The starting design was a 74-residue helical minibinder, modelled against the S23 ribosomal protein from the Terrabacteria group, or possibly one domain of it. Every structure and every effect on binding here was computed rather than measured.

The target sequence: MGTPSNNRGDEHTAGLSVGNLEIWSEAMDAVELAYALTQTWPEAEKYGLTSQTRRAVVSIPANLAEGAGRGTRKEKSRYGRIALGSLYELDTLLQIAVRLGFANPEETAGLRADLARLAKRLNAYIRHQEEQK

The starting binder: GLSEEEAIAAIKQVLKEMREAVKQILAEAEESGEDSDLDLPEAFMAIMQKMSPEAQKYLRMLLEELGATAFFNQ

Co-folded model of the target and the binder:
């Protein structure tokens, strides 16, 4: 009935477990889409934009795995922020690919929407690590 | 590494198995009535444990190429 104005009584939220499972699934979805998308880019970009795009997308789950293995909440938060950086780098690389004519906006729209959702989950994960001091 | 074709096929296999693993974990949690309080590493390990050894190998190879070794230490 009544809701206390300063109630932050969701410290033990089971919903984070579902969100954490979705982080891994969504990160791998992004990897699949990025590899498929870049498969059609010019061979001249094999060691250029194609390589950079694939590295950025794989770095998302890789940094999450590294932070998770380090054992402290501070390191989990730090590597979560690095993973977010890789995510934003990927989004920028997709925009560059469109401007250079390697992809059209429709080809990147699904992946970019998926990245926006993943960013929200990552921010929630990071905040959770920073709140549990 | 994998050739491009092999990498795409491996990613598809990993993704399929991760989706099924997530479904199974959520179903088991609901069936038992117990909430699973998994942090991100625990969620990853739970997913990995439900994947085939082949898919685990592909996922490990992919992530290790970029230096993600902490989960795969023995």
């Amino acid at each position: 009935m009544g809701t206390p104005s300063n109630n932050r009584g969701d410290e033990h939220t089971a919903g984070l477990s579902v969100g954490n499972l979705e982080i891994w699934s969504e990160a791998m979805d992004a990897v699949e889409l990025a590899y498929a998308l870049t498969q059609t880019w010019p061979e001249a970009e094999k060691y250029g934009l194609t390589s950079q795009t694939r590295r950025a997308v794989v770095s998302i789950p890789a940094n999450l795995a590294e932070g998770a293995g380090r054992g402290t909440r501070k390191e989990k938060s730090r590597y979560g922020r690095i993973a977010l950086g890789s995510l934003y780098e990927l989004d920028t690389l997709l925009q560059i690919a469109v401007r250079l004519g390697f992809a059209n906006p429709e080809e990147t729209a699904g992946l970019r929407a998926d990245l926006a959702r993943l960013a929200k989950r990552l921010n929630a994960y990071i905040r959770h690590q920073e709140e549990q001091k | 590494g994998l050739s491009e074709e092999e990498a795409i096929a491996a990613i598809k296999q990993v993704l399929k198995e991760m989706r099924e693993a997530v479904k199974q974990i959520l179903a088991e949690a609901e069936e038992s009535g117990e909430d699973s309080d998994l942090d991100l590493p625990e969620a990853f390990m739970a997913i990995m444990q439900k994947m085939s050894p082949e898919a685990q190998k592909y996922l490990r190879m992919l992530l290790e190429e970029l230096g993600a070794t902490a989960f795969f230490n023995q």

The binder laid its first helix along a largely hydrophobic strip formed by target L21, W24, M28, V31 and Y35, with salt bridges from binder E4 to target R54 and from binder R19 to target D29. A loop made backbone hydrogen bonds to target S17 and N20, and the second helix gathered around target W24. The third and fourth helices covered the target from R55 to G69.

Each variant was compared with the template, meaning the best design up to that point. Residues belong to the binder unless marked as the target's.

The first variant combined K12R and L40A. K12, in the first helix, had rested against target E32, while L40, in the second, had nestled among target N20, I23, W24, L64 and Y125. The pair ranked worse. The variant could not be placed reliably, so its contacts were unknown, although shortening so enclosed a leucine plausibly left a cavity.

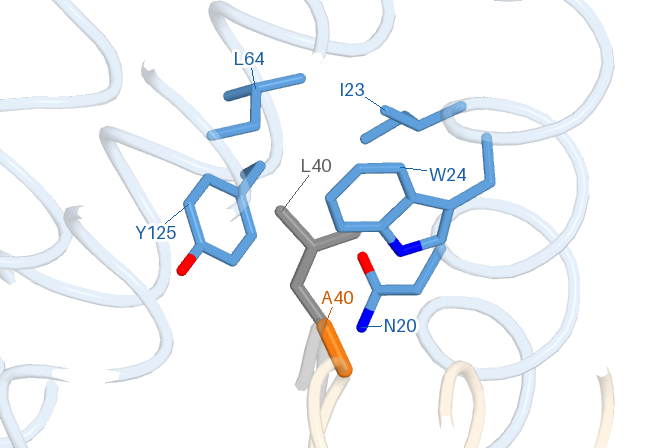
L40A laid onto the template's pose, with the old side chain gray, the new one orange, and target N20, I23, W24, L64 and Y125 blue. Dashes in these pictures mark polar contacts in a single prediction; a bond that most other predictions lack is treated as absent in the text.

I11Y replaced a first-helix isoleucine that sat against target V31, E32 and Y35. The modelled interaction got weaker. No trustworthy binding geometry emerged, but one reasonable inference was that the tyrosine ring needed more room than this site offered.

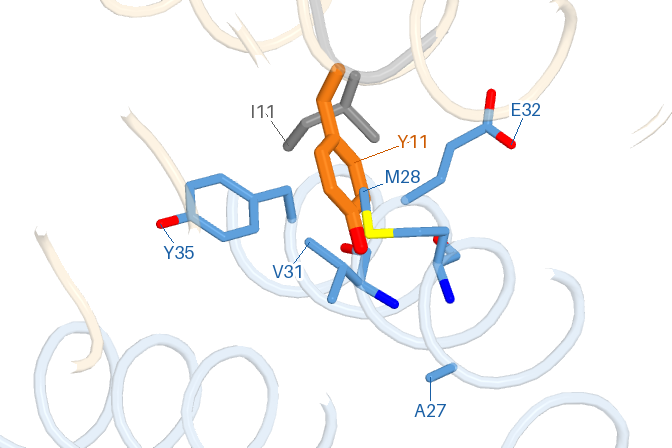
I11Y overlaid on the template's pose, near target M28, V31, E32 and Y35.

Next came P41G with L66M. P41, in the second helix, had touched target A68 and K76, and L66, in the third, had touched target R55 and V58. Predicted affinity increased greatly, and this variant became the template. G41 only grazed target A68, while M66 kept the leucine's partners and also reached target A62. The flexible methionine may have fitted the surface more closely, or glycine may have let the second helix settle; the two effects were not separated.

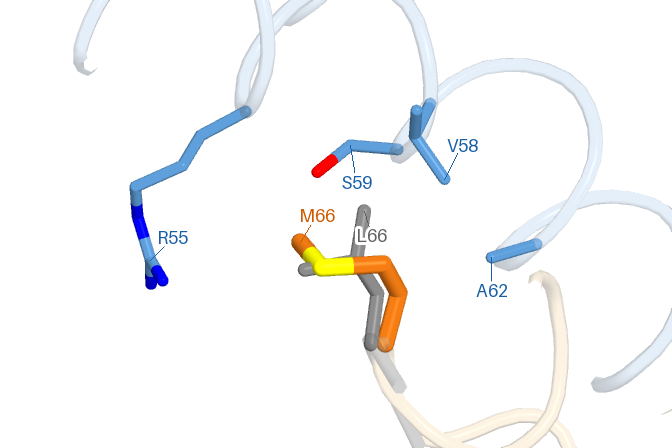
L66M with target R55, V58, S59 and A62.

D35F and F44Y changed a loop aspartate that brushed target A14 and a second-helix phenylalanine that lay against target W24. Together they were predicted to be deleterious. F35 made fuller contact with target A14, and Y44 stayed on the tryptophan. Elsewhere, V14 met target M28 and L38 gained a backbone hydrogen bond to target S17, but D39 lost its salt bridge to target K76 and A70 left target G69. Those losses, or a hydroxyl in a greasy site, may have outweighed the gains.

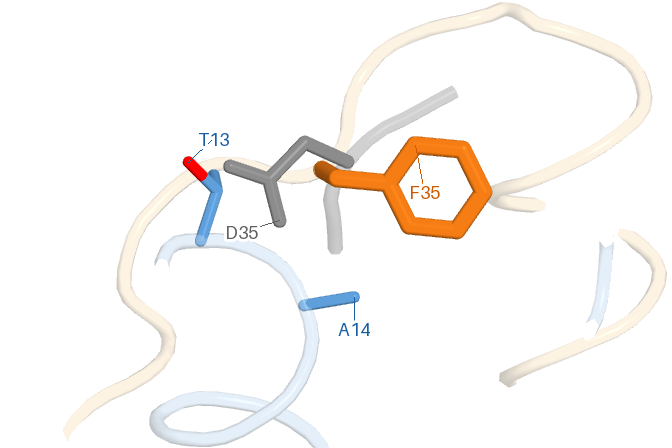
D35F beside target T13 and A14.

V14Y enlarged a first-helix valine that only skimmed target M28. It ranked worse than the template. The tyrosine found no consistent partner, suggesting that its bulk was of little use here, even though the backbone bond from L38 to target S17 appeared again.

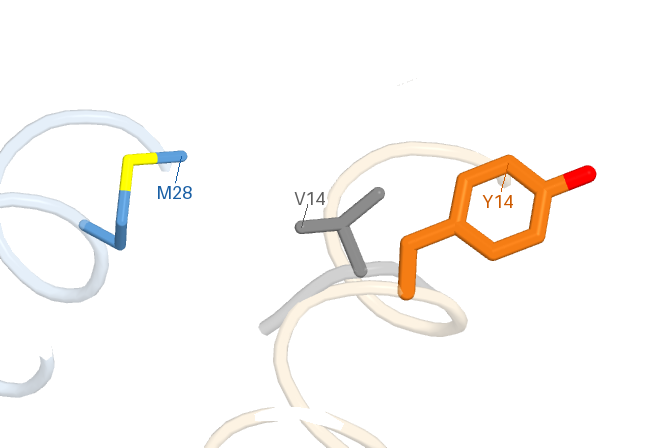
V14Y with target M28.

L40M altered the leucine surrounded by target N20, I23, W24, L64 and Y125. Predicted affinity decreased. Methionine preserved most of that environment, including the backbone hydrogen bond to target W24, but traded target L64 for target A68. The pocket seemed to prefer leucine's branched shape, so hydrophobicity alone was probably not enough.

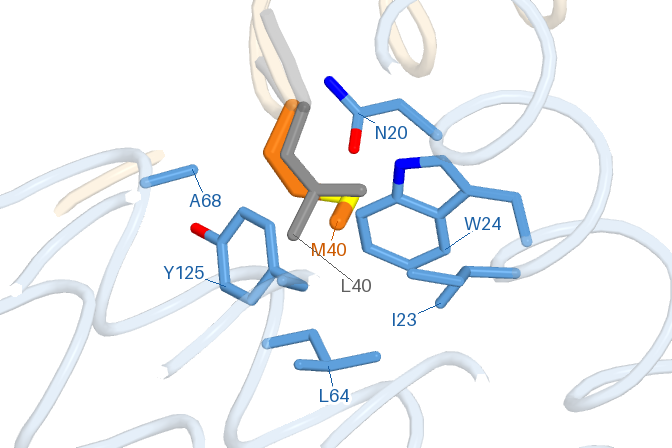
L40M among target N20, I23, W24, L64, A68 and Y125.

Another variant paired I11V with L63K. I11 had contacted target V31, E32 and Y35, and L63, in the third helix, had covered target P61 and A62. The modelled interaction got much weaker, and the binder's placement became uncertain. Valine may have underfilled its site, or lysine may have brought an unwelcome positive charge to a nonpolar patch.

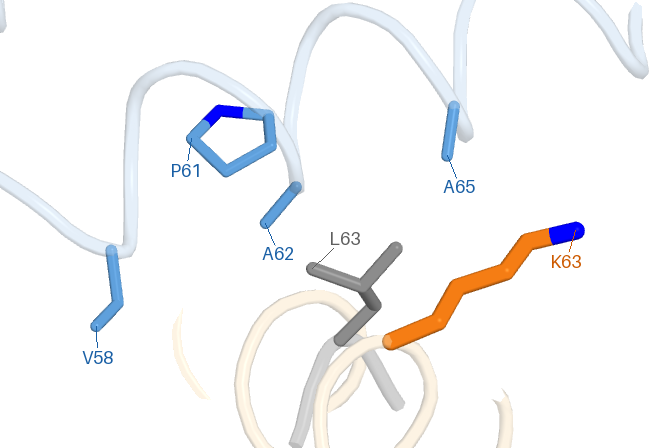
L63K near target V58, P61, A62 and A65.

F44V and A68G shortened the side chain lying on target W24 and removed a loop methyl group that touched target A62. This variant ranked far worse. G68 made only glancing contact with target A62 and E66. V44 still reached target W24, now joined by L59 and L63, but L40 lost its contacts with target I23 and W24, including the hydrogen bond. A short valine, a looser loop or both had apparently disturbed the neighbouring pocket.

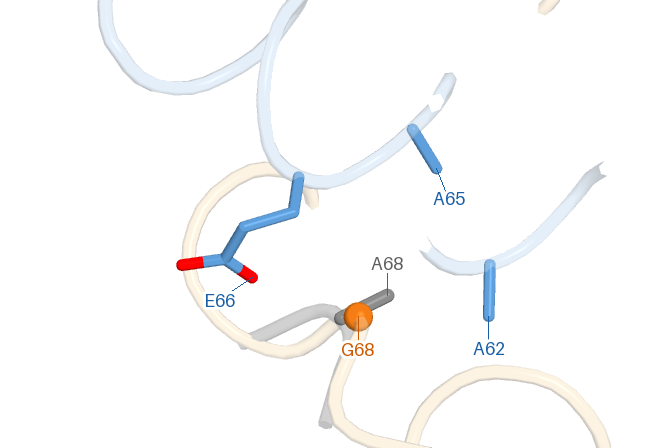
A68G with target A62, A65 and E66.

F44L, on its own, exchanged that same ring against target W24 for leucine. The substitution was predicted to be beneficial and was carried into the template. L44 held the tryptophan contact, and Q74 gained a hydrogen bond to the backbone of target G69, while L59 left target M28 and F71 left target A68. Leucine perhaps offered enough reach with an easier fit: an aromatic partner did not require an aromatic side chain.

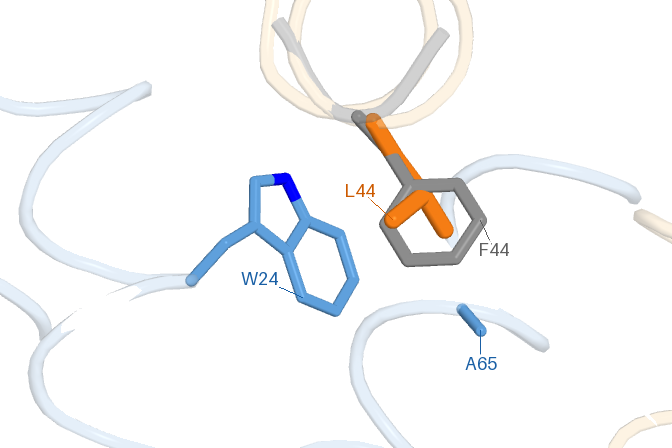
F44L with target W24 and A65.

K12R and L40A were then made in this template, where K12 still touched target E32 and L40 still filled the pocket beside target W24. The result was a decrease in predicted affinity. R12 added a salt bridge to target E32, but A40 retained only its backbone bond to target W24 and its contact with target Y125. The new charge pair probably could not repay the lost hydrophobic packing.

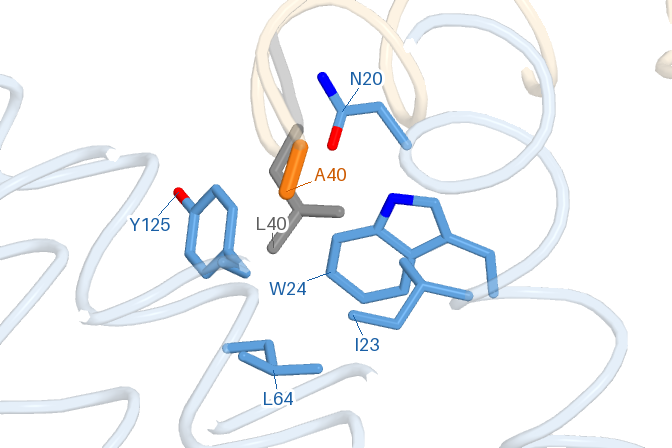
L40A among target N20, I23, W24, L64 and Y125.

L15A came with L63D. L15, in the first helix, had spanned target M28, D29 and E32, and L63 had sat on target P61 and A62. The combination was predicted to be neutral, so the template stayed. A15 kept target M28 and E32, while M18 gained target S25 and R19 settled against target D29. D63 merely brushed target A65, and the links from D39, M66 and A68 to target K76, R55 and A62, respectively, disappeared. Gains along the first helix may have offset losses elsewhere.

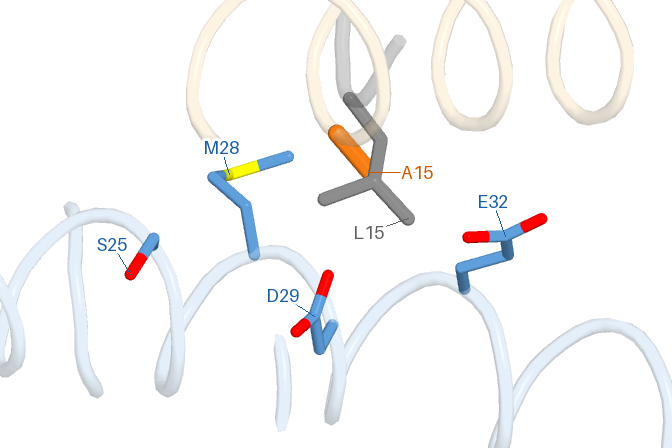
L15A with target S25, M28, D29 and E32.

E4R and I25L lay toward opposite ends of the first helix, where E4 paired with target R54 and I25 touched target L21. Predicted affinity decreased sharply. L25 kept the same partner, but R4 now lay against target K46 and close to target R54. Turning an attraction into a repulsion between positive charges was the likeliest cause, though E4R was not tested alone.

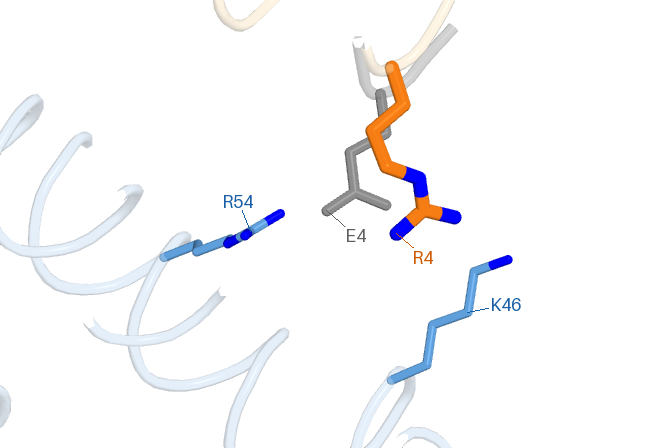
E4R near target K46 and R54.

L26A and A70I followed. L26, in the first helix, had covered target V18 and L21; A70, in the fourth, had touched target G69 and made a backbone hydrogen bond to target E66. The modelled interaction weakened. I70 spread onto target E66 and R70, and F71 regained target A68, but A26 no longer held any lasting contact. Uncovering a hydrophobic patch may have cost more than contact with charged side chains returned.

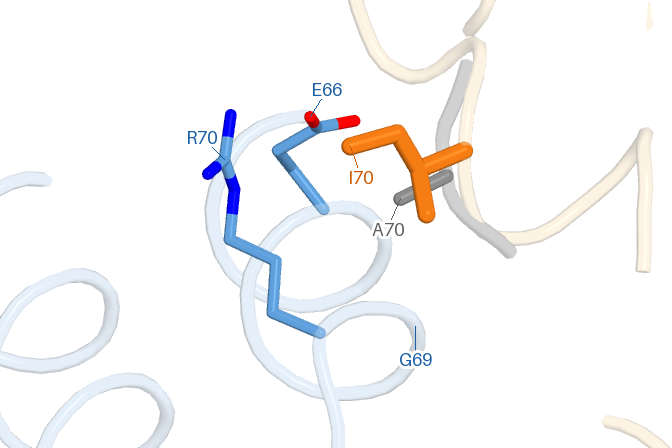
A70I with target E66, G69 and R70.

A7R was combined with L15A, both in the first helix. A7 had no regular partner, while L15 lay across target M28, D29 and E32. The variant ranked better and became the template. R7 reached target Y35, and A15 kept target M28 and E32. Once more M18 met target S25 and R19 leaned on target D29, though Q74 lost its bond to target G69. Arginine can lie favorably along an aromatic ring, and alanine may have let the helix sit closer, but the credit belonged to the pair.

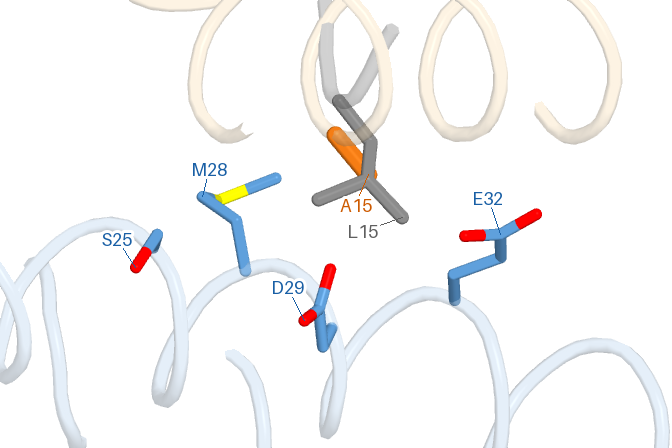
L15A beside target S25, M28, D29 and E32.

L38S and A70R changed two residues that hydrogen-bonded through their backbones: L38, in the loop, to target S17 and N20, and A70 to target E66, next to its contact with target G69. The prediction was deleterious. S38 kept only the bond to target N20. The new arginine made broader contact but approached the target's own R70, so charge repulsion, a less secure loop or both could have been responsible.

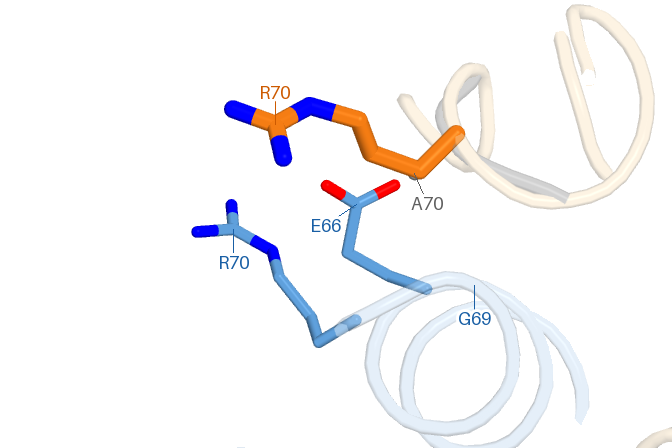
A70R near target E66, G69 and R70.

S36L and A70Y replaced a loop serine, whose backbone bonded to target S17, and the same alanine beside target E66 and G69. Predicted affinity was essentially unchanged, and neither was kept. The backbone bonds survived, and Y70, L38 and F71 picked up target R70, L21 and A68, respectively. However, L26 lost target V18 and D39 lost its salt bridge to target K76, which perhaps evened the balance.

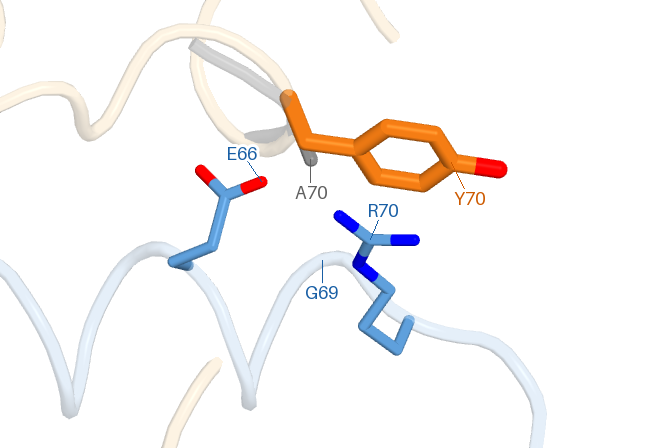
A70Y with target E66, G69 and R70.

R19K swapped out the first-helix arginine that bridged to both target D29 and E32. It ranked about level with the template, which was retained. Lysine paired only with target D29, and M18 slipped away from target S25. A positive charge near the aspartate appeared to be sufficient.

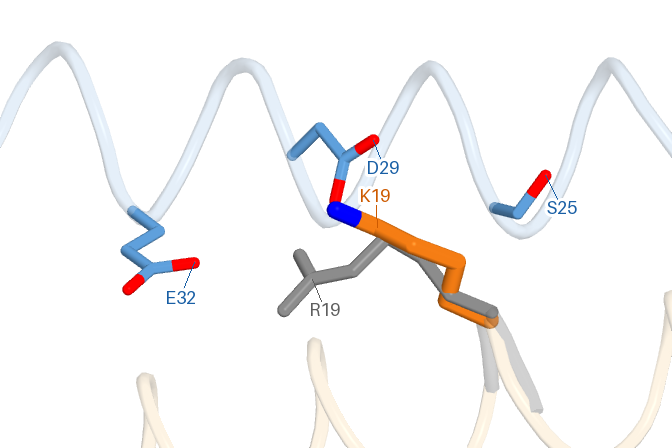
R19K with target S25, D29 and E32.

I25Y put a ring in place of the first-helix isoleucine touching target L21. This substitution was predicted to be neutral and was not adopted. Tyrosine met the same leucine and nothing more, suggesting a site with spare room but no reward for filling it.

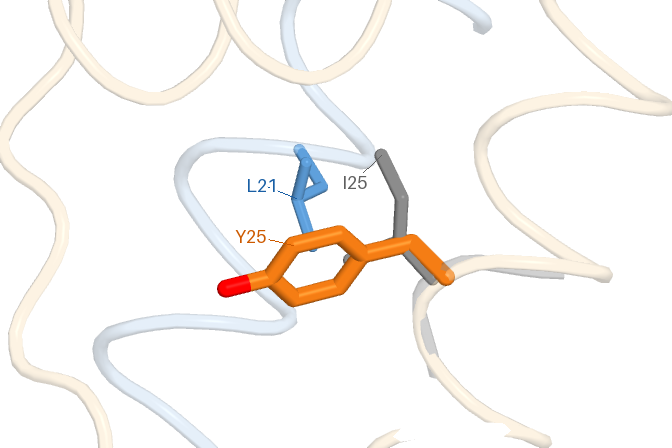
I25Y beside target L21.

The best design overall therefore carried A7R, L15A, P41G, F44L and L66M. It ranked far better than the start, and its interface was predicted with confidence.

Its sequence: GLSEEERIAAIKQVAKEMREAVKQILAEAEESGEDSDLDLGEALMAIMQKMSPEAQKYLRMLLEEMGATAFFNQ

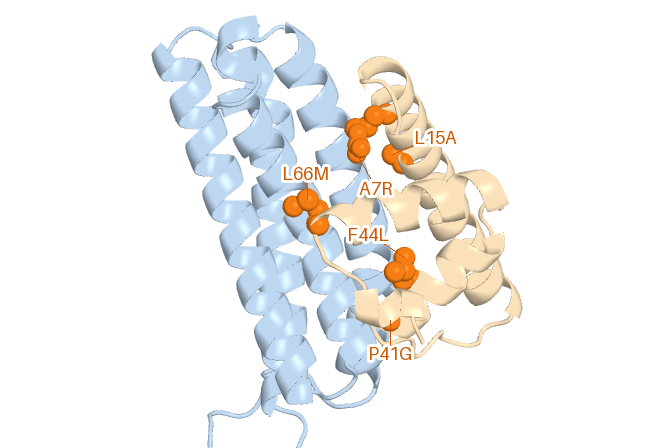
The whole final complex, with the target pale blue, the binder pale orange, and side chains that differ from the start as orange spheres.

So what did this target want from a binder? The predictions favored well-fitted hydrophobic side chains around target W24, with leucine at both 40 and 44, supported by M18 and I47. Along the first helix they favored isoleucine at 11 and probably leucine at 26, together with complementary charges: an acid at 4 facing target R54, and arginine or lysine at 19 facing target D29. G41 with M66, and R7 with A15, were favored as pairs, while position 25 tolerated a larger ring.

The predictions argued against tyrosine at 11 or 14 and methionine at 40. With less certainty, because these came alongside other substitutions, they also disfavored alanine at 26 or 40, valine or tyrosine at 44, glycine at 68, and positive charge at 4, 63 or 70. Larger residues at 70 added contacts, yet no variant carrying one ranked better: the models favored matching shape and charge over simply touching more of the target.